# What RecO Asks of a Small Protein Binder

The target is the DNA repair protein RecO from *Glaciecola* sp., or possibly one domain of it. RecO takes part in recombinational DNA repair. No binding effect described here has been measured: each one, like each structure, is a computational prediction.

Target sequence: MLVDFFCKEQGKVSAVAKGVRNAKSDKRSLLQPLQFLSFEVSGRSSLRTLGSIEANEKSIALSGNMLYCAFYINELLSRTLPEAEPFAALFESYQINLAKLFAIQNAGLEDVEALLKVQPMLRQFEFSLLEMLGYLPDLSLDVSADKPLLDEHHYQFDSSQGLLASKIVGQGMRGLHIKQMLAQEWNEHSLQVAKRIVRLALSPLLGDKPLKSRELFSYNSTKKG

The site combines two surfaces. One is a pair of strand segments, around Met1 to Phe6 and Leu34 to Ser42. The other is a helical face rich in aromatic residues, including Tyr68, Phe71 and Tyr72, with basic residues such as Arg79, Lys195 and Arg199 nearby.

The binder is an 88-residue minibinder. Its first strand pairs with the target's strands, its first helix lies over the aromatic face, and its third helix touches the area around Pro33, Leu67 and Phe71.

Starting binder sequence: GSKLKLAAFVTAPYGENGPLVRKFFDLLLELFLVDFDDDDDDDDDDDDRRRRRREILEQMREVVEELAAQGINVDWLREILNAAARNQ

Predicted starting complex, target first:
Amino acid sequence: MLVDFFCKEQGKVSAVAKGVRNAKSDKRSLLQPLQFLSFEVSGRSSLRTLGSIEANEKSIALSGNMLYCAFYINELLSRTLPEAEPFAALFESYQINLAKLFAIQNAGLEDVEALLKVQPMLRQFEFSLLEMLGYLPDLSLDVSADKPLLDEHHYQFDSSQGLLASKIVGQGMRGLHIKQMLAQEWNEHSLQVAKRIVRLALSPLLGDKPLKSRELFSYNSTKKG
Amino acid sequence: GSKLKLAAFVTAPYGENGPLVRKFFDLLLELFLVDFDDDDDDDDDDDDRRRRRREILEQMREVVEELAAQGINVDWLREILNAAARNQ
Repeated sequence: MLVDFFCKEQGKVSAVAKGVRNAKSDKRSLLQPLQFLSFEVSGRSSLRTLGSIEANEKSIALSGNMLYCAFYINELLSRTLPEAEPFAALFESYQINLAKLFAIQNAGLEDVEALLKVQPMLRQFEFSLLEMLGYLPDLSLDVSADKPLLDEHHYQFDSSQGLLASKIVGQGMRGLHIKQMLAQEWNEHSLQVAKRIVRLALSPLLGDKPLKSRELFSYNSTKKG
Repeated sequence: GSKLKLAAFVTAPYGENGPLVRKFFDLLLELFLVDFDDDDDDDDDDDDRRRRRREILEQMREVVEELAAQGINVDWLREILNAAARNQ
């Protein structure tokens, strides 16, 4: 069984867990998503074997929409992080985000309200990830003019260059909303801008995965009810 | 090799059926992007989004059933799928 971990000092680590096919194995019950474990690994980085494991007290019990959000974060880490490279600040952000999801889950909120509270947090985590990986250009500058953004101008994001004046007047993201995003002044517009920039910046890291998903959507599903 | 002692979060348990589990998470990421990224105000967008969402969920269910048929514990995958299916 191959298991992926996110470690504070070692970054993303993968290991083969042996003996988990035994129905009585404690490893099988401990190797659940979002469990926080103390464990040993041995061998080389391309073929590590999981040794002894113990549960830690920091395990997070998420369900419903908060579990769904936590797995989104996990998939971002799985697809973007290089193996065995430390990202201690990102790990601390990950812990904080899981704790916030747990707090929102237990706040007694309607689903729509809970998901809205998650949005700024997800955007901040995504930007931290992109920045630490070196994929986030300076978003305070119009790269084509080598000048700060102007509130009433419109910009488009290029993942390699940054923000460029829009080729079509009035189309794109307003400089005001980008500045609000940078200042963490969250509203409908600054969240929309943040989502757009994050998706464009993540696209090169996620590769051609959407093309395989396109094959999955080629079925005419009107009969499935 | 030497032993290394670590403390970490389990982010994904993959089994010998790794390609199927990976396919499930590929679909999950795409579902998340459909549910949270699509802010186009076009009227046709809502119908297309609902159709894409339904198609993704059905493919995820099929992957889970295939993993279950192979004797893999899918309880945690079903929980994620059920949460995704219930959201708006």

Each mutant below is compared with the baseline, meaning the best design so far. A mutant predicted to do better becomes the new baseline.

## Serine 2 to arginine, leucine 28 to phenylalanine, asparagine 87 to valine

In the binder, Ser2 grazes the target's Val41, Ser42 and Gly43. Leu28, on the first helix, packs against Tyr68, and Asn87, near the C-terminus, just reaches Asn65 and Tyr68. What happens to affinity for the target when all three replacements are introduced?

Result: Predicted affinity rises, and this mutant becomes the baseline. Phe28 now covers Tyr68, Phe71 and Tyr72, Val87 packs on Tyr68, and Arg2 pairs with Gly43 through its backbone. More nonpolar contact with the aromatic face probably helps, though the three replacements are not separated.

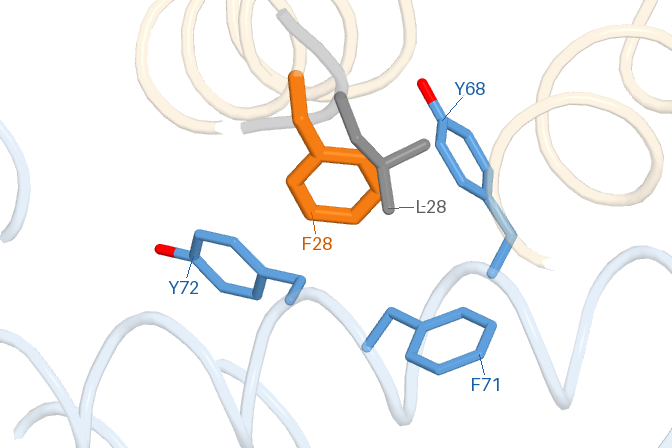
Leucine 28 to phenylalanine beside the target's Tyr68, Phe71 and Tyr72, with the old side chain gray, the new one orange and the target blue. Only one of the repeated predictions is pictured each time, with dashes for its possible hydrogen bonds; only those that persist from model to model count as bonds in the text.

## Phenylalanine 9 to histidine, alanine 83 to phenylalanine

The binder's Phe9 sits mid-strand, packed among the target's Phe36, Phe91, Tyr94, Gln95 and Leu98. Ala83, on the third helix, rests on Leu67 and Tyr68. Would this pair be considered an affinity-maturing change?

Result: No, it is predicted to erode affinity severely, so the baseline stays. His9 gains hydrogen bonds to Gln95 and the backbone of Leu34 but no longer packs on Leu98. Phe83 trades Tyr68 for Gly64. A smaller, more polar ring may fill this greasy pocket poorly, though Phe83 could share the blame.

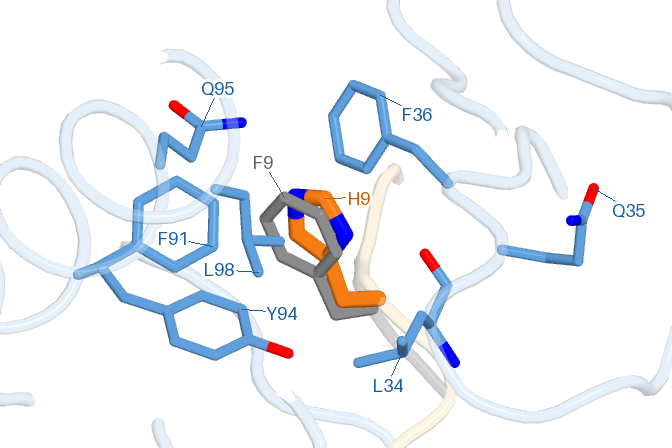
Phenylalanine 9 to histidine among the target's Phe36, Phe91, Tyr94, Gln95 and Leu98.

## Valine 10 to glutamate, arginine 22 to lysine, aspartate 39 to serine

Val10, on the binder's strand, packs on the target's Phe5, Gln32, Pro33 and Leu37, and its backbone bonds with Leu34 and Gln35. Arg22 lightly touches Arg79, and Asp39 lies near Gln192 and Lys195. Does this mutant leave the target bound more firmly than the baseline does?

Result: No, less firmly, according to the prediction, and the baseline stays. Glu10 loses the packing and the strand pairing, keeping only slight contact with Val3, Asp4 and Asn74. Lys22 and Ser39 make no lasting contact. A charged side chain probably suits the nonpolar spot at position 10 badly, but the other two replacements may contribute.

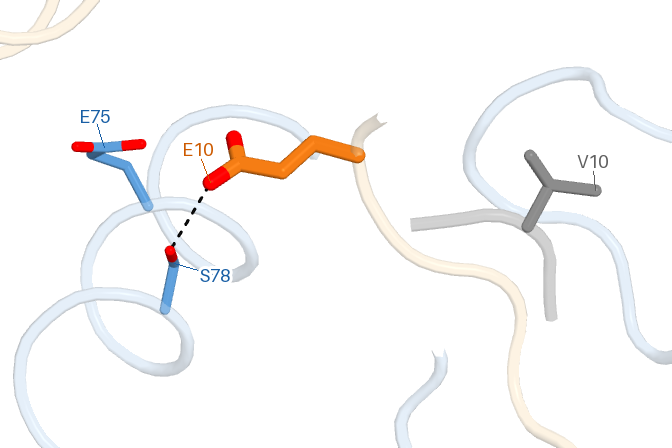
Valine 10 to glutamate near the target's Glu75 and Ser78, with the old binder laid onto the new pose.

## Proline 19 to tyrosine, arginine 22 to tyrosine

Both residues belong to the binder's first helix. Pro19 has no lasting contact with the target, while Arg22 skims Arg79. Would this double mutant hurt the binder's grip?

Result: Yes, it is predicted to weaken binding greatly, and the baseline stays. The model cannot settle on a reliable placement for this mutant, so its contacts cannot be read and the cause remains open.

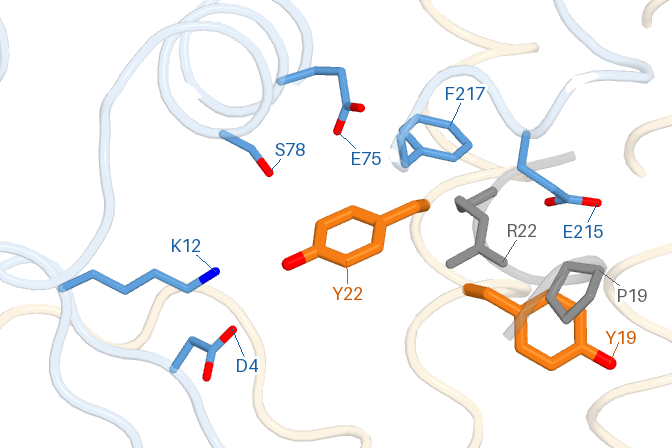
Arginine 22 to tyrosine and proline 19 to tyrosine near the target's Glu75, Ser78 and Phe217, with the mutant laid onto the earlier design's pose.

## Alanine 7 to aspartate, phenylalanine 9 to tyrosine

Ala7 packs on the target's Phe36. Two positions along the strand, Phe9 fills the pocket formed by Phe36, Phe91, Tyr94, Gln95 and Leu98. Is this pair an upgrade?

Result: Yes, a predicted upgrade, and the new baseline. Asp7 still packs on Phe36 and adds a hydrogen bond to Ser38. Tyr9 keeps all of the ring's packing and adds a hydrogen bond to Gln95. Gaining polar contacts without giving up nonpolar ones is the likely benefit, with credit shared between the two.

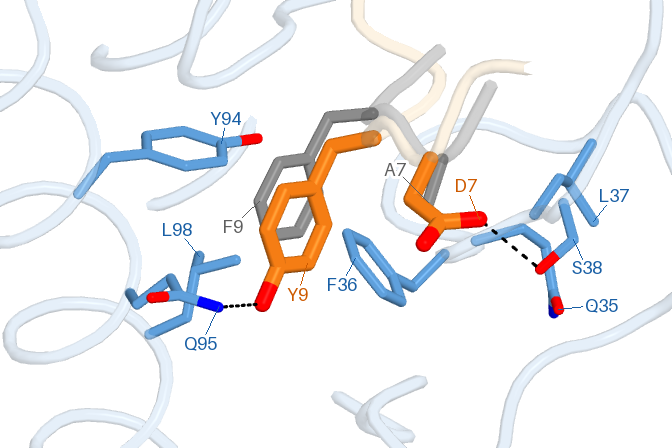
Phenylalanine 9 to tyrosine and alanine 7 to aspartate beside the target's Phe36, Ser38, Tyr94 and Gln95.

## Alanine 8 to proline, leucine 29 to lysine, alanine 83 to valine

Ala8 packs on the target's Phe5, Cys7 and Phe39, and its backbone pairs with Leu37. Leu29, on the first helix, packs on Tyr72, Glu75 and Arg79. Ala83 touches Tyr68. What happens to affinity when these three change together?

Result: Predicted affinity falls sharply, and the baseline stays. Pro8 keeps its modelled contacts, and Val83 gains Leu67 and Phe71. Lys29, however, gives up its old packing for Leu206 and sits close to Arg79. Repulsion between like charges is a plausible contributor, not a proven one.

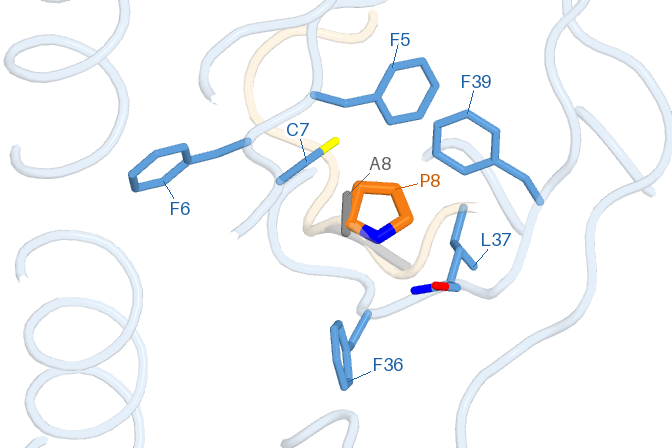
Alanine 8 to proline beside the target's Phe5, Cys7, Leu37 and Phe39.

## Leucine 4 to methionine, aspartate 44 to glutamate

Leu4, at the start of the binder's strand, pairs with the target's Val41 through its backbone. Asp44 lies in a loop without lasting contact. Would this be considered an affinity-maturing change?

Result: No, it is predicted to erode affinity, and the baseline stays. Met4 keeps the pairing with Val41, and Glu44 still touches nothing for long. The contacts do not explain the loss.

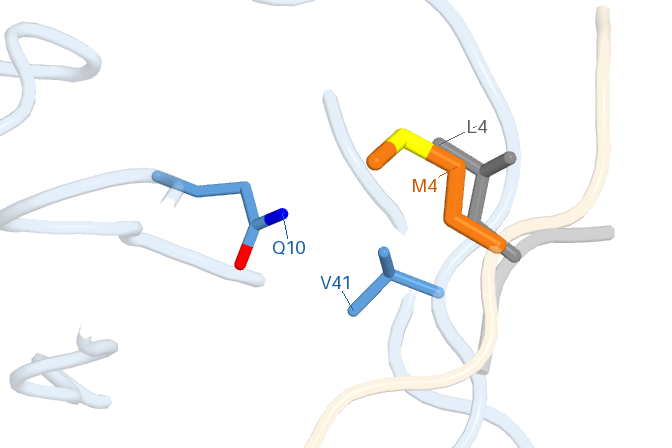
Leucine 4 to methionine beside the target's Gln10 and Val41.

## Alanine 8 to methionine, tyrosine 9 to tryptophan

Ala8 lies against the target's Phe5, Cys7 and Phe39. Tyr9 occupies the aromatic pocket and hydrogen-bonds to Gln95. Does the larger pair hold the target more firmly than the baseline does?

Result: No, just as firmly, by prediction, so the baseline stays. Met8 keeps Ala8's contacts. Trp9 retains the bond to Gln95 and reaches further, to Lys58, Ser59 and Ile60. The pocket appears to accept another large aromatic ring, but the extra contact brings no predicted gain.

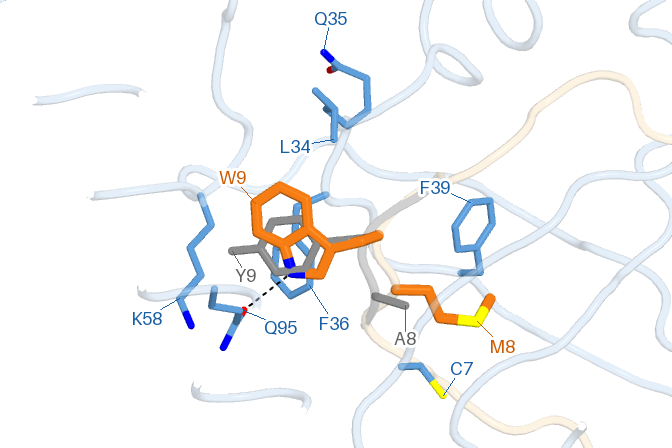
Tyrosine 9 to tryptophan and alanine 8 to methionine beside the target's Cys7, Phe36, Phe39, Lys58 and Gln95.

## Lysine 5 to isoleucine, isoleucine 80 to phenylalanine

Lys5, on the binder's strand, packs along the target's Glu40. Ile80, on the third helix, packs on Phe71. Would this mutant hurt the binder's grip?

Result: Yes, it is predicted to weaken binding, and the baseline stays. Ile5 makes only light contact with Phe39 and Glu40, while Phe80 still packs on Phe71. Losing a positive charge beside Glu40 may matter, but Phe80 could also be at fault.

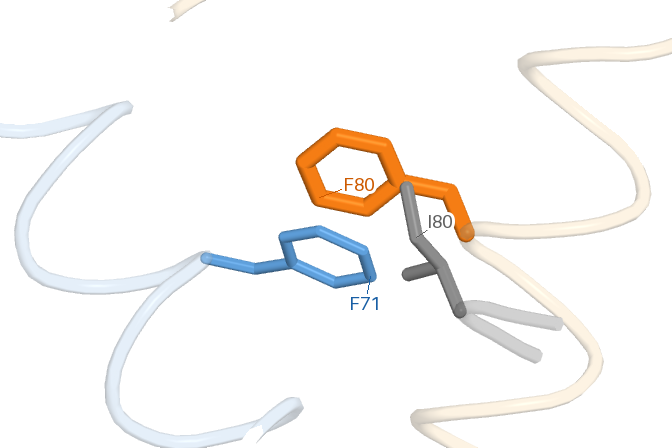
Isoleucine 80 to phenylalanine beside the target's Phe71.

## Leucine 33 to aspartate, glutamate 79 to methionine

Leu33, on the first helix, has no lasting contact in the baseline. Glu79, on the third helix, packs on the target's Leu67. Is this pair an upgrade?

Result: Yes, a predicted upgrade, and the new baseline. Asp33 forms salt bridges with Arg199 and Arg214, while Met79 packs on Pro33 and Phe71. An acid facing two arginines, together with a nonpolar side chain against nonpolar neighbors, makes chemical sense, though the effects are not separated.

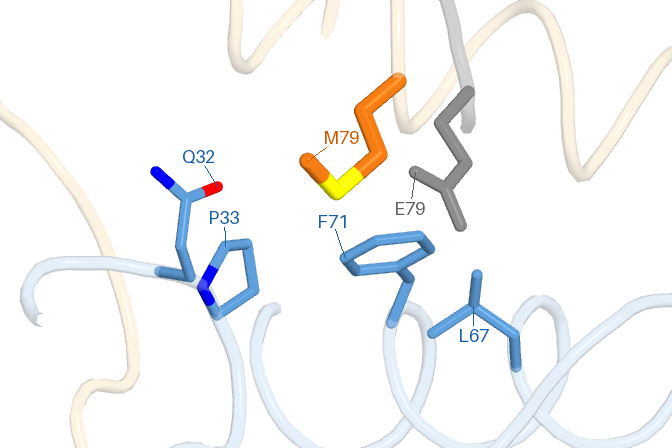
Glutamate 79 to methionine beside the target's Pro33, Leu67 and Phe71.

## Alanine 8 to aspartate, aspartate 33 to methionine, aspartate 37 to leucine

Ala8 packs on the target's Phe5, Cys7 and Phe39 and pairs with Leu37. Asp33 bridges Arg199 and Arg214, and Asp37 also bridges Arg199. What happens to affinity when all three are replaced?

Result: Predicted affinity falls, and the baseline stays. Asp8 loses its packing and strand pairing, Met33 only grazes Leu206, and Leu37 packs on Lys195 and Val198. The likely cost is lost charge pairing with the arginines plus a charge in a greasy spot, in unknown proportions.

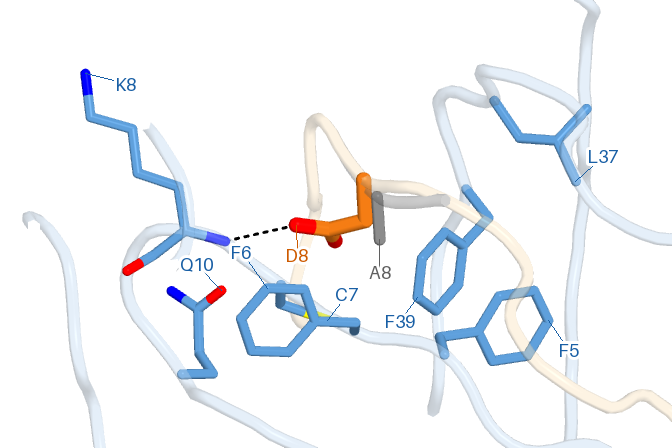
Alanine 8 to aspartate beside the target's Phe5, Cys7, Leu37 and Phe39.

## Valine 34 to alanine, alanine 84 to leucine, glutamine 88 to proline

Val34 and Gln88 have no lasting contact with the target. Ala84, on the third helix, packs on Tyr68. Would this be considered an affinity-maturing change?

Result: No, it is predicted to erode affinity, and the baseline stays. Leu84 still packs on Tyr68, and Pro88 brushes Asp111, but Met79 and Ala83 no longer pack on Phe71. The bulkier leucine may crowd the helix, though this mutant cannot confirm it.

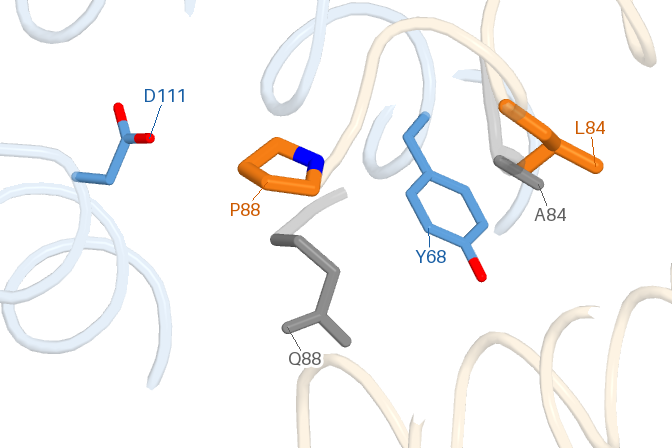
Alanine 84 to leucine and glutamine 88 to proline beside the target's Tyr68 and Asp111.

## Lysine 3 to threonine, lysine 5 to tyrosine

Lys3 grazes the target's Glu40, Val41 and Ser42, while Lys5 packs on Glu40. Does this mutant grip the target more firmly than the baseline does?

Result: No, just as firmly, by prediction, and the baseline stays. Thr3 and Tyr5 both pack on Glu40. That shared contact may offset the loss of two positive charges.

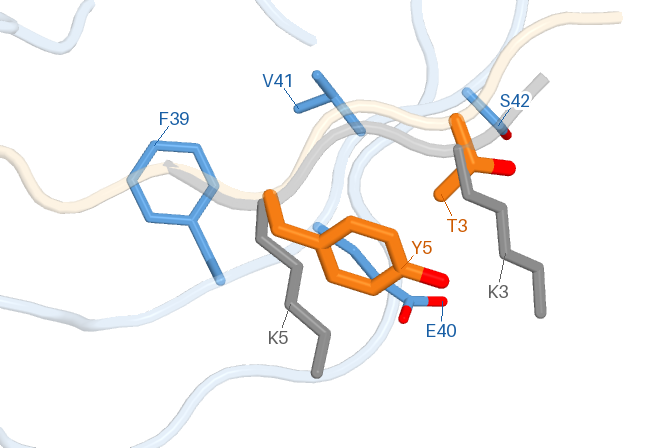
Lysine 3 to threonine and lysine 5 to tyrosine beside the target's Phe39, Glu40, Val41 and Ser42.

## Lysine 3 to threonine, leucine 29 to phenylalanine

Lys3 again lies lightly along Glu40, Val41 and Ser42. Leu29 packs on the target's Tyr72, Glu75 and Arg79. Would this mutant hurt the binder's grip?

Result: Yes, it is predicted to weaken binding, and the baseline stays. Thr3 packs on Glu40, and Phe29 keeps the old contacts while adding Leu76 and Leu206. More contact does not mean a better prediction here, and the contacts do not show why.

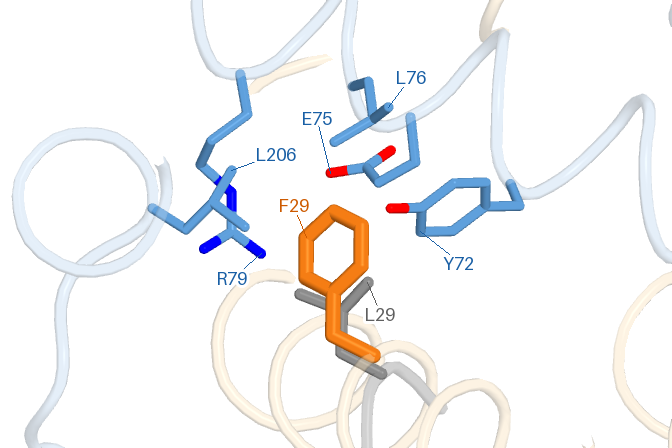
Leucine 29 to phenylalanine beside the target's Tyr72, Glu75, Leu76, Arg79 and Leu206.

## Arginine 2 to leucine, lysine 3 to arginine, isoleucine 80 to aspartate

Arg2 pairs with the target's Gly43 through its backbone, Lys3 lightly touches Glu40, Val41 and Ser42, and Ile80 packs on Phe71. Is this triple mutant an upgrade?

Result: No, a steep predicted downgrade, and the baseline stays. Leu2 keeps the backbone pairing, and Arg3 still grazes Val41 and Ser42. Asp80 loses Phe71 altogether. Putting a charge where a nonpolar side chain met an aromatic ring is a likely contributor.

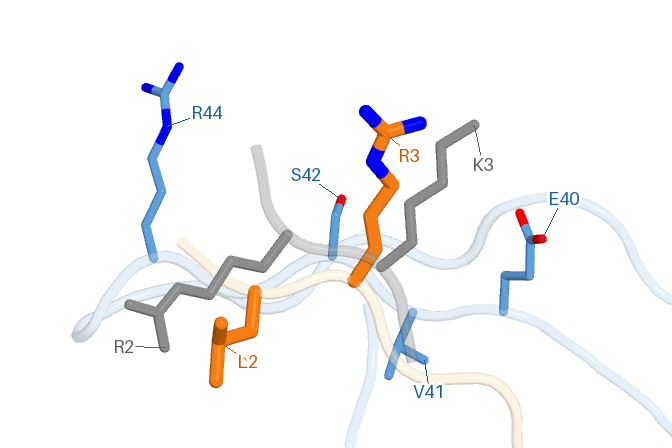
Arginine 2 to leucine and lysine 3 to arginine beside the target's Glu40, Val41, Ser42 and Arg44.

## Aspartate 7 to asparagine, valine 34 to isoleucine

Asp7 packs on the target's Phe36 and Ser38 and hydrogen-bonds to Ser38. Val34 makes no lasting contact. What happens to affinity with this pair?

Result: Predicted affinity holds steady, and the baseline stays. Asn7 keeps the hydrogen bond to Ser38 and the packing on Phe36, which suggests that the negative charge itself is not essential.

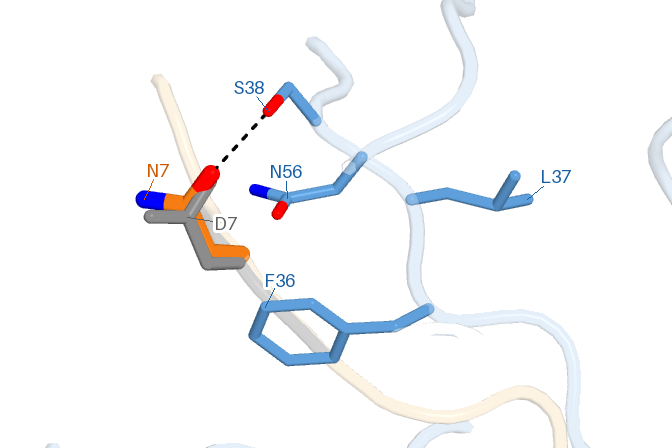
Aspartate 7 to asparagine beside the target's Phe36, Leu37, Ser38 and Asn56.

## Aspartate 7 to serine, valine 34 to alanine

The same two positions change again: Asp7, bonded to Ser38, and Val34, which has no lasting contact. Would this be considered an affinity-maturing change?

Result: No, predicted affinity stays flat, and the baseline stays. Ser7 also keeps the bond to Ser38 and the packing on Phe36, so a small polar side chain seems sufficient.

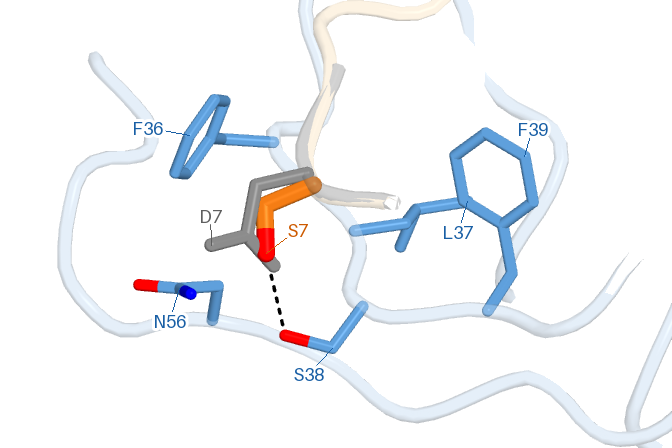
Aspartate 7 to serine beside the target's Phe36, Ser38, Phe39 and Asn56.

## The best design

The overall best is the mutant that introduces Asp33 and Met79, built on the earlier gains at positions 2, 7, 9, 28 and 87. It is predicted to bind far better than the starting design.

Final binder sequence: GRKLKLDAYVTAPYGENGPLVRKFFDLFLELFDVDFDDDDDDDDDDDDRRRRRREILEQMREVVEELAAQGINVDWLRMILNAAARVQ

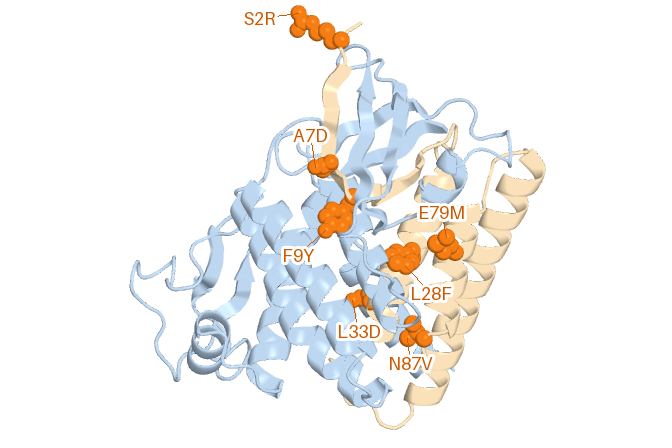
The whole final complex, with the target pale blue, the binder pale orange and the side chains that differ from the start shown as orange spheres.

## What this target wants from a binder

The predictions favor a binder strand that stays paired with both target strand segments. Along it, position 9 wants a large aromatic ring: tyrosine or tryptophan can also bond to Gln95, while the mutant with histidine fares much worse. Position 7 suits a small polar side chain that reaches Ser38. Position 10 appears to need a nonpolar one, and position 8 is best kept uncharged.

On the first helix, phenylalanine 28 fits the aromatic face, and leucine 29 looks better left alone, since mutants with lysine or phenylalanine there both do worse. Acids at 33 and 37 suit the basic patch around Arg199. On the third helix, methionine 79 and isoleucine 80 offer nonpolar contact near Phe71, and small alanines at 83 and 84 seem the safer choice.

Avoid placing charge against the greasy surfaces, positive charge beside Arg79, or extra bulk simply to gain contacts. Most replacements were tested in combination, so these lessons are leads, not isolated effects.